Client: How does a small helical binder grip a surface where greasy side chains lie among charges and exposed backbone? Covering the first risks stripping water from the others. My target is a HIT family protein.

Target sequence: MADCPICARGYPLDVLAEFPTTWVTGGIEAPLPGYACVVAKRHVTEPFELGEAERLAFWEDSMRAARALARLFNPRKMNYQIHGNSIPHLHMHLYPRYAGDPYEGRPISNEAQFQRTPQDLTRIGQSIRESSGPT

Starting binder, 80 residues: SREEKERRKERELEEMEESLKKRMDAKIVEEFVRKVKEGELPELAQARDFLKEKGMSEEEIKDLIMYYLKYQAFYREFFQ

Structure prediction before any mutation:
Amino acid sequence: MADCPICARGYPLDVLAEFPTTWVTGGIEAPLPGYACVVAKRHVTEPFELGEAERLAFWEDSMRAARALARLFNPRKMNYQIHGNSIPHLHMHLYPRYAGDPYEGRPISNEAQFQRTPQDLTRIGQSIRESSGPT
Amino acid sequence: SREEKERRKERELEEMEESLKKRMDAKIVEEFVRKVKEGELPELAQARDFLKEKGMSEEEIKDLIMYYLKYQAFYREFFQ
């Protein structure tokens, strides 16, 4: 039974880029301007439940997205967070962190504090799709 | 209440659609909104490409994509 809204729909909302085993998502509401989320296409709750090849692909897609975000937003540090407390479908949050961001170096939560524009999201999606990585 | 907030967001989307239909080709707007609601445009780039193929200007595309994004935000999964 798919109590997961992603599985029930067959895809997540706010897709910016799609790869063979993942989607990258991000909407107009975000905790930081450069926020994006990498969502595994297969429903697993833990990353170690993926087979080795699919786990590597998930990681590589996450790094591809993170590199694009780092280039676009020039953060002090990228944060990578895997939780799943609300929706237990494997996903990795990508947070470009900067000096003076609202969380002052602490772990960040995925609560909307920013409004982004269609142009912002188009640029992010294009950069992720064009980022160097497995081709 | 949660139900009251959801009805307000639905009214906002309806008002946006009506406003868009007054400012640009209403048939294209109606087709786009239907595709958005039916999940036919799951990726932002696909939504933009559809509108470009219909001959919409960049200003019109910007406004229609804002509808698309607000629709997505209304139903967005809350990842924690």

Consultant: We can compare each variant with the parent sequence, meaning the best design so far. Every structure and outcome here is a computed prediction, not a measurement. Substitutions are always in the binder, and the residues they touch belong to the target.

Client: The first trial puts methionine in place of Glu43, a loop residue that touches target Val15, pairs with Arg129 and sits near the like-charged Glu18. What happens?

Consultant: It ranks far worse, and no reliable pose emerges. A long, flexible, uncharged chain may suit this charged edge poorly.

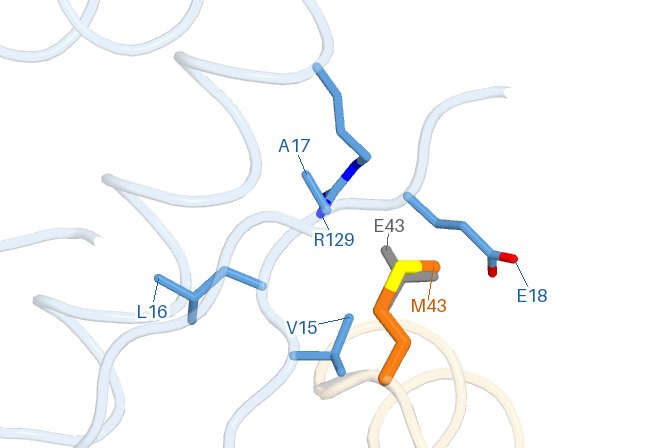
Methionine (orange) in place of Glu43 (gray), with target Val15, Glu18 and Arg129 (blue). The close-ups each come from a single predicted structure, whose polar contacts are dashed; a bond that most other predictions lack is treated as absent in the text.

Client: And isoleucine in place of Gln72? This fourth-helix residue lies against target Leu13 and Asp14, hydrogen bonding to the latter's backbone.

Consultant: That is expected to hurt badly. The binder's placement becomes uncertain, perhaps because isoleucine branches right beside the backbone and fits this helical position awkwardly.

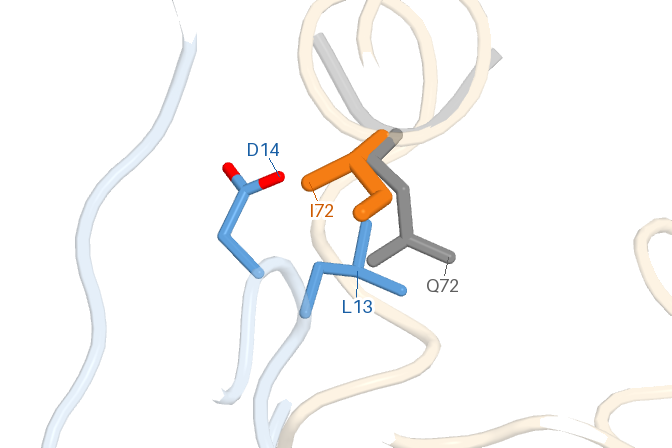
Isoleucine in place of Gln72, laid onto the parent pose near target Leu13 and Asp14.

Client: What about serine in place of Phe79, in the tail? It touches target Ile6, Ile87, His91 and His93, and its backbone hydrogen bonds to Asn110.

Consultant: The variant ranks far worse, with no dependable pose. Small, polar serine probably cannot fill the space that the ring occupies.

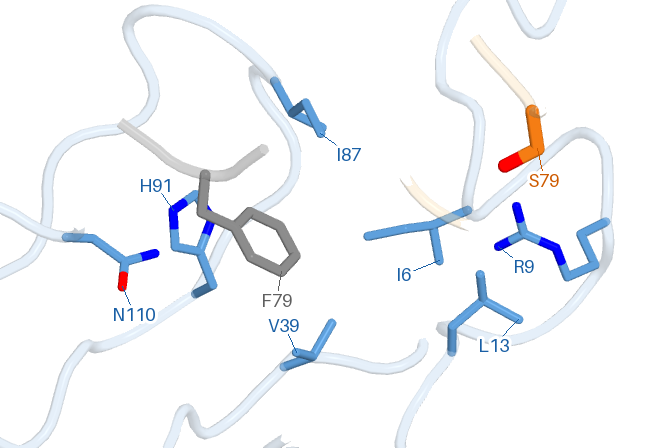
Serine in place of Phe79, laid onto the parent pose near target Ile6, Ile87, His91 and Asn110.

Client: Next come phenylalanine in place of Met66, which rests on target Pro118, and methionine in place of Gln72, beside Leu13 and Asp14.

Consultant: Together they rank worse. The binder sits differently, with Phe66 against target Pro33, Tyr98, Asp101 and Phe114, while Met72 finds no consistent partner. The ring may favor another patch, but neither substitution can be blamed alone.

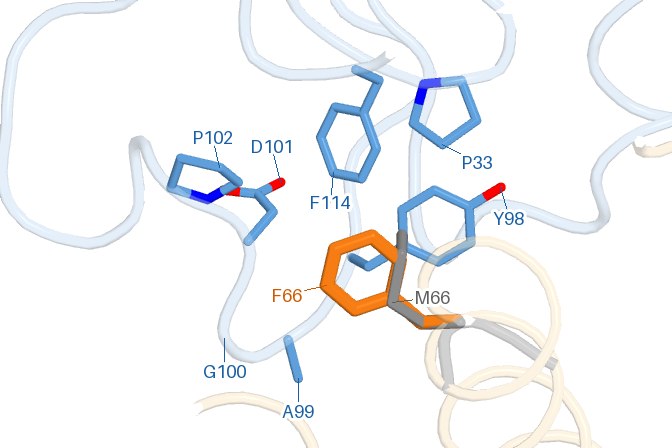
Phenylalanine in place of Met66, with the old binder laid onto the new pose near target Pro33, Tyr98 and Phe114.

Client: How does valine in place of Gln80 fare? This terminal residue makes backbone hydrogen bonds with target Gly84 and Asn85.

Consultant: It ranks far worse, and the complex is no longer confidently placed. Those bonds need no particular side chain, so valine's branching may disturb the tail's shape.

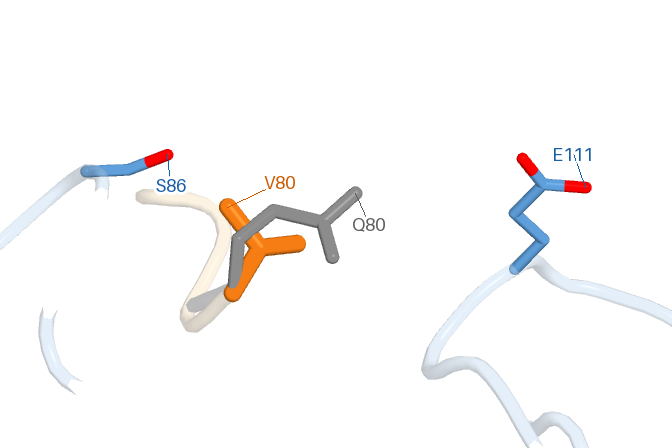
Valine in place of Gln80, near target Ser86 and Glu111.

Client: What of a charge reversal, glutamate in place of Lys62, where the fourth helix leans on target Gln119?

Consultant: It ranks better and joins the parent sequence. Glu62 touches target Pro118 and hydrogen bonds to the Gln119 backbone, although binder Arg76 loses its salt bridge to Asp14. Backbone NH groups are exposed at the start of a helix, which likely makes this spot welcoming to a carboxylate.

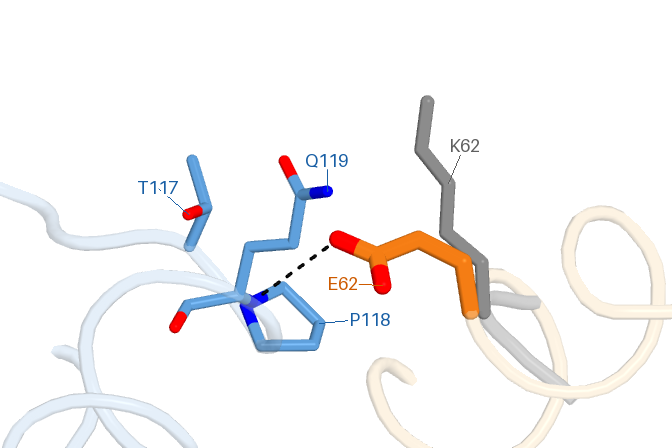
Glutamate in place of Lys62, near target Thr117, Pro118 and Gln119.

Client: Now take tryptophan in place of Ile65, on target Pro118, with phenylalanine in place of Glu77. That glutamate touches Pro5, Ile6 and Ile87, pairs with Arg9 and hydrogen bonds to the Leu13 backbone.

Consultant: The pair is expected to hurt greatly and leaves no trustworthy pose. Crowding by the rings or the loss of Glu77's polar bonds could be responsible.

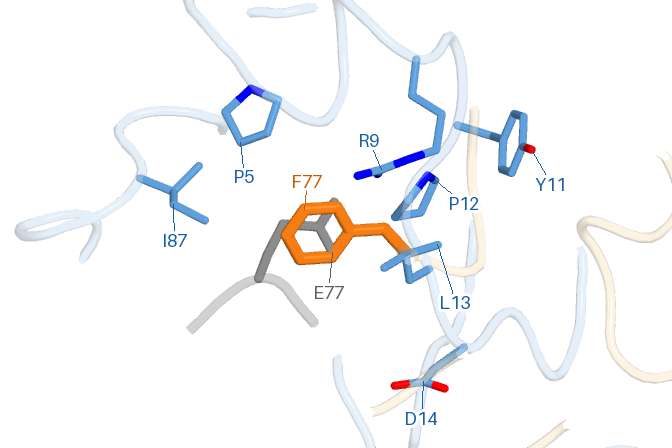
Phenylalanine in place of Glu77, laid onto the parent pose near target Pro5, Arg9, Leu13 and Ile87.

Client: And methionine in place of Glu62, which meets target Pro118 and the Gln119 backbone?

Consultant: That ranks far worse, with the binder's position unresolved. Methionine has the reach but is a poor hydrogen bond acceptor, which suggests that the carboxylate matters.

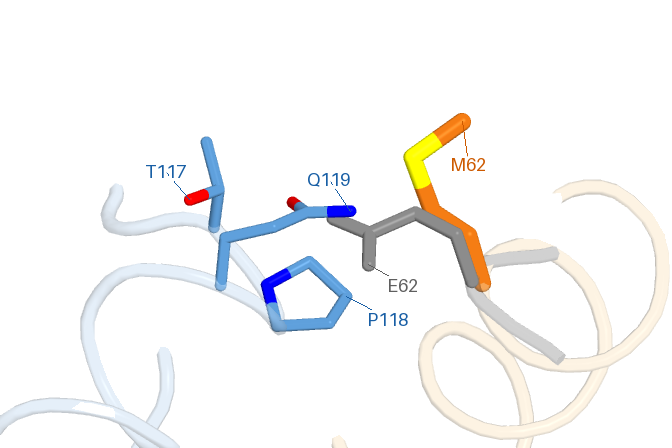
Methionine in place of Glu62, near target Thr117, Pro118 and Gln119.

Client: What about phenylalanine in place of Gln80, which now only grazes target Asn85 and Ser86?

Consultant: It ranks about the same, so glutamine stays. Phe80 makes backbone hydrogen bonds with target Gly84 and Asn85 and lies against Ser86, while binder Ala73 meets Ile28. These added contacts bring no predicted advantage.

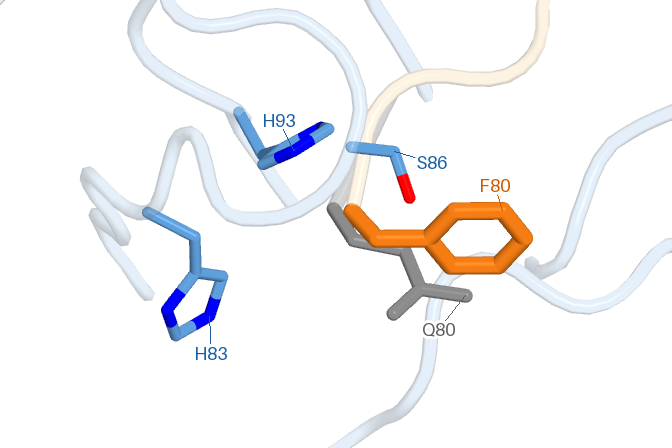
Phenylalanine in place of Gln80, near target His83, Ser86 and His93.

Client: In the third helix, suppose we have leucine in place of Arg48, which rests on target Thr122.

Consultant: The design ranks far worse. Leu48 still touches Thr122, and binder Arg76 regains its salt bridge to Asp14, so the contacts do not explain the drop.

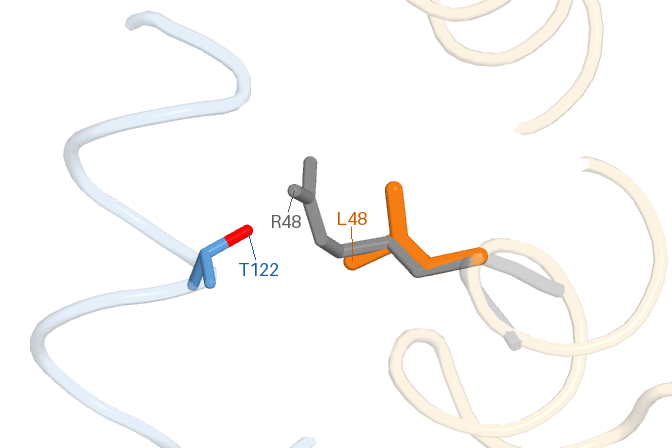
Leucine in place of Arg48, near target Thr122.

Client: Then there is leucine in place of Ala45, in the third helix, with leucine in place of Tyr75, in the fourth. The alanine just brushes target Arg129, and the tyrosine skims Arg9 and Leu13.

Consultant: This ranks far better, and both enter the parent sequence. The pose shifts, with Leu45 against target Gln126 and Arg129 and Leu75 against Leu13. Binder Arg76 gains Leu13 and the Asp14 salt bridge, and Gln80 reaches Ile87, while Gln72 leaves Leu13 and Phe79 leaves His91. Firmer nonpolar packing, including along the stems of polar side chains, is the likely reason, though the two leucines' shares cannot be separated.

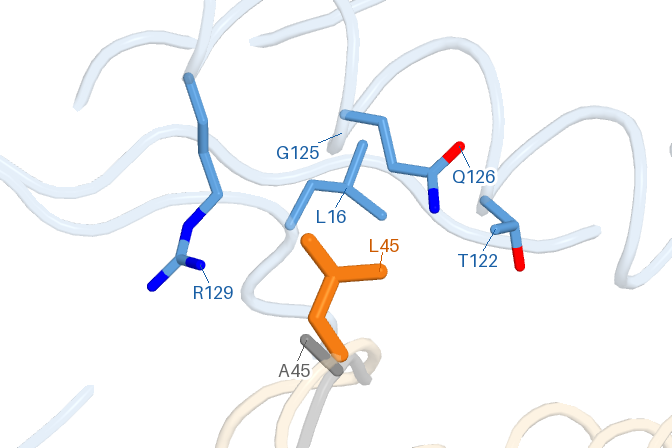
Leucine in place of Ala45, near target Leu16, Gln126 and Arg129.

Client: How about threonine in place of Glu43, beside target Val15, Glu18 and Arg129, plus phenylalanine in place of Glu62, on Pro118 and the Gln119 backbone?

Consultant: That combination is expected to hurt severely. The binder adopts another pose, with Thr43 on target Gly100 and Phe62 among Pro33, Phe73, Arg116 and Asp120. Losing the hydrogen bond to Gln119 may contribute, but this trial does not isolate it.

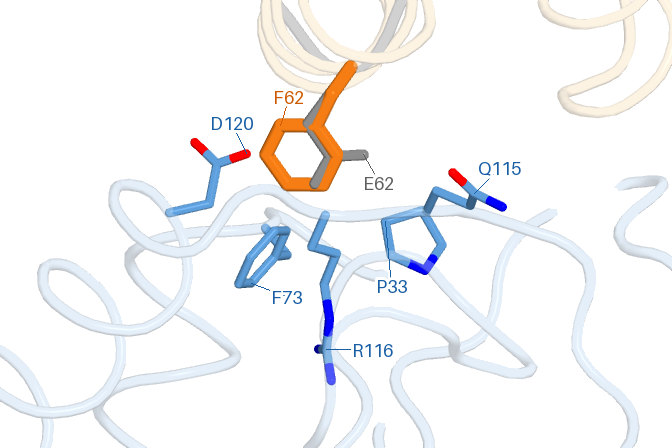
Phenylalanine in place of Glu62, with the old binder laid onto the new pose near target Pro33, Phe73, Arg116 and Asp120.

Client: What does leucine in place of Ile65 do, where the fourth helix covers target Pro118?

Consultant: It is expected to help and is carried forward. Leu65 keeps the Pro118 contact, and binder Leu45 now also reaches Gly125. Leucine favors helices more than isoleucine does and may seat this one more comfortably.

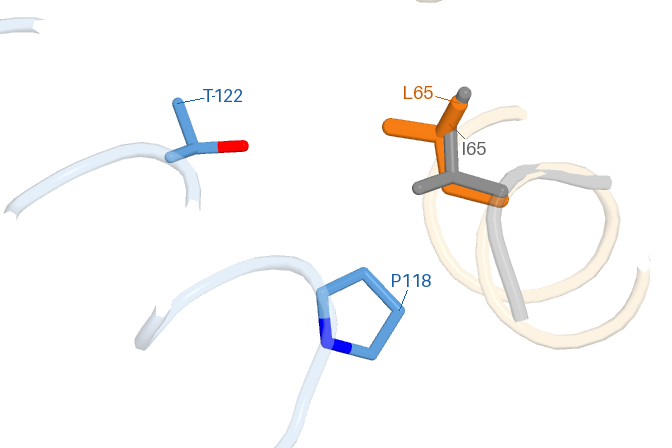
Leucine in place of Ile65, near target Pro118 and Thr122.

Client: And leucine in place of Gln72, whose remaining contact is its hydrogen bond to the target's Asp14 backbone?

Consultant: The ranking hardly moves, and the parent sequence stands. Leu72 rests on Asp14, binder Met66 and Lys70 reach target Ile28, and Gln80 loses touch with Leu13. The hydrogen bond seems replaceable here, perhaps offset by packing.

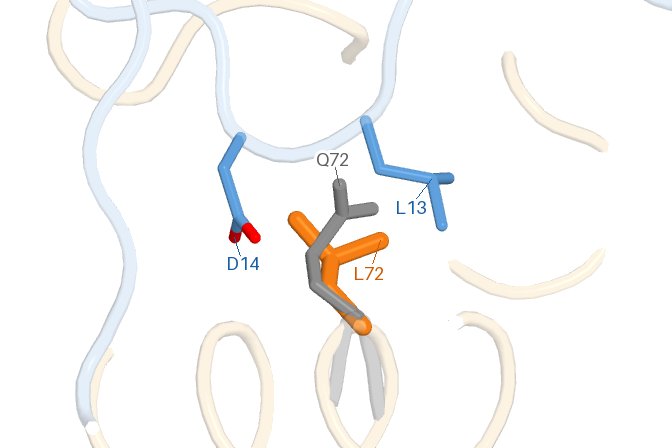
Leucine in place of Gln72, near target Leu13 and Asp14.

Client: Consider histidine in place of Arg48, which now grazes target Thr122 and Gln126, with phenylalanine in place of Glu62, which touches Pro118 and Gln119 and bonds to the latter's backbone.

Consultant: They rank worse. His48 only brushes Thr122, and Phe62 keeps just Pro118, though binder Met66 gains Ile28 and Gln72 settles against Asp14. The missing backbone bond is again a plausible cause, but histidine may share the blame.

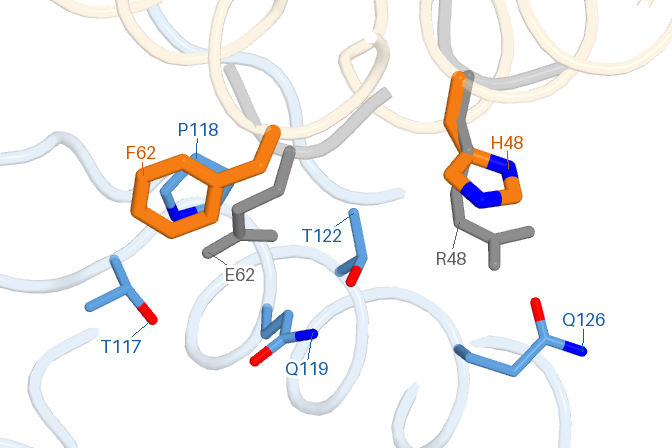
Phenylalanine in place of Glu62 and histidine in place of Arg48, near target Pro118, Gln119 and Thr122.

Client: What follows from valine in place of Leu65, on target Pro118, and aspartate in place of Leu69, on Ile28, Pro118 and Leu121?

Consultant: The variant ranks far worse and has no convincing pose. Burying a charge in that nonpolar patch is probably costly, and the shorter valine may loosen the packing too.

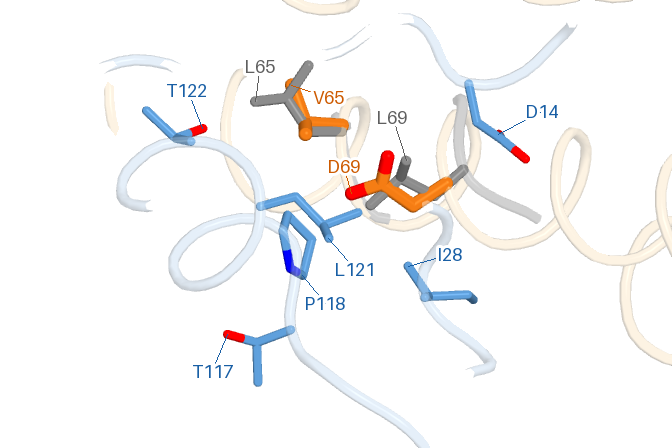
Aspartate in place of Leu69 and valine in place of Leu65, near target Ile28, Pro118 and Leu121.

Client: Another trial has lysine in place of Glu38, a second-helix residue with no lasting target contact, and alanine in place of Glu43, by Val15, Glu18 and Arg129.

Consultant: It ranks about level and is not kept. Lys38 finds no regular partner, and Ala43 still touches Val15. Losing the attraction to Arg129 may be balanced by relief from Glu18's repulsion.

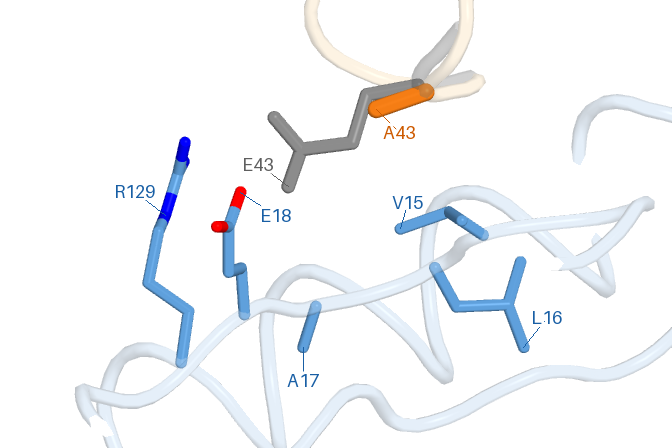
Alanine in place of Glu43, near target Val15, Glu18 and Arg129.

Client: And valine in place of Glu43 alone, among those same neighbors?

Consultant: There is essentially no change in rank, so glutamate remains. Val43 holds the contact with target Val15, suggesting that this parent sequence can do without the salt bridge.

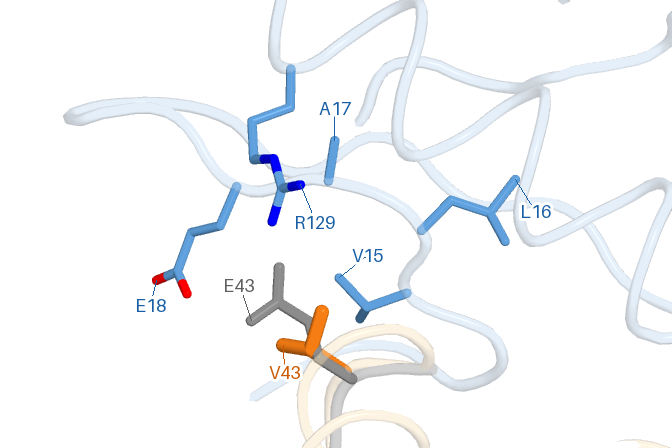
Valine in place of Glu43, near target Val15, Glu18 and Arg129.

Client: What about lysine in place of Arg76, which lies on target Leu13 and pairs with Asp14?

Consultant: It is expected neither to help nor to hurt, and arginine stays. Lysine preserves both interactions, though binder Gln80 slips off Leu13. Either long, positive side chain appears to serve.

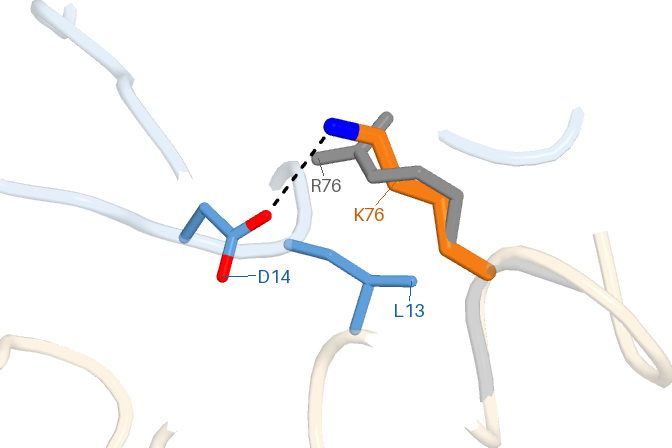
Lysine in place of Arg76, near target Leu13 and Asp14.

Client: Which design is best overall?

Consultant: The one with glutamate in place of Lys62 and leucine in place of Ala45, Ile65 and Tyr75. It ranks far better than the start, and its predicted interface is confident.

Final sequence: SREEKERRKERELEEMEESLKKRMDAKIVEEFVRKVKEGELPELLQARDFLKEKGMSEEEIEDLLMYYLKYQAFLREFFQ

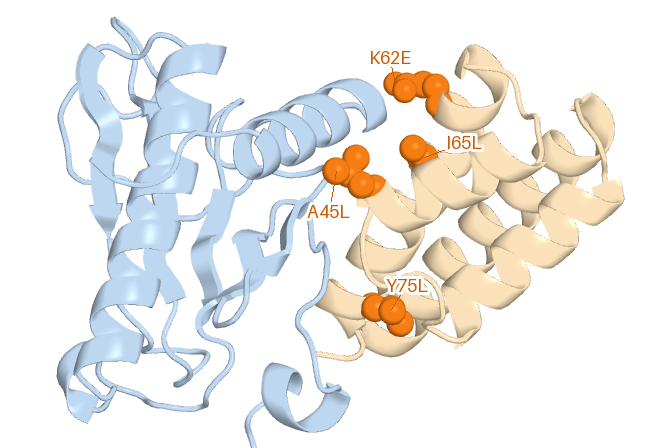
The final complex, with the target pale blue, the binder pale orange and side chains that differ from the start as orange spheres.

Client: So what does this target want from a binder?

Consultant: The predictions favor an aliphatic core. Binder Leu65, Met66 and Leu69 surround target Pro118, with Leu69 also reaching Ile28 and Leu121. Leu44 covers target Leu16 and Leu121 while bonding backbone to backbone with Val15. Leu45 lies along the target helix from Thr122 to Arg129, and Leu75 covers Leu13.

Around that core, they favor glutamate at binder position 62 for the Gln119 backbone, and accept arginine or lysine at 76 for Asp14. In the later designs, position 43 tolerates alanine or valine, and 72 tolerates leucine.

They disfavor methionine at 43 or 62, leucine at 48, isoleucine at 72 and valine at 80. Serine at 79 is also expected to hurt, although Phe79 is not among the final contacts. A charge at 69 and bulky rings at 65, 66 or 77 look risky, but that evidence comes only from paired substitutions.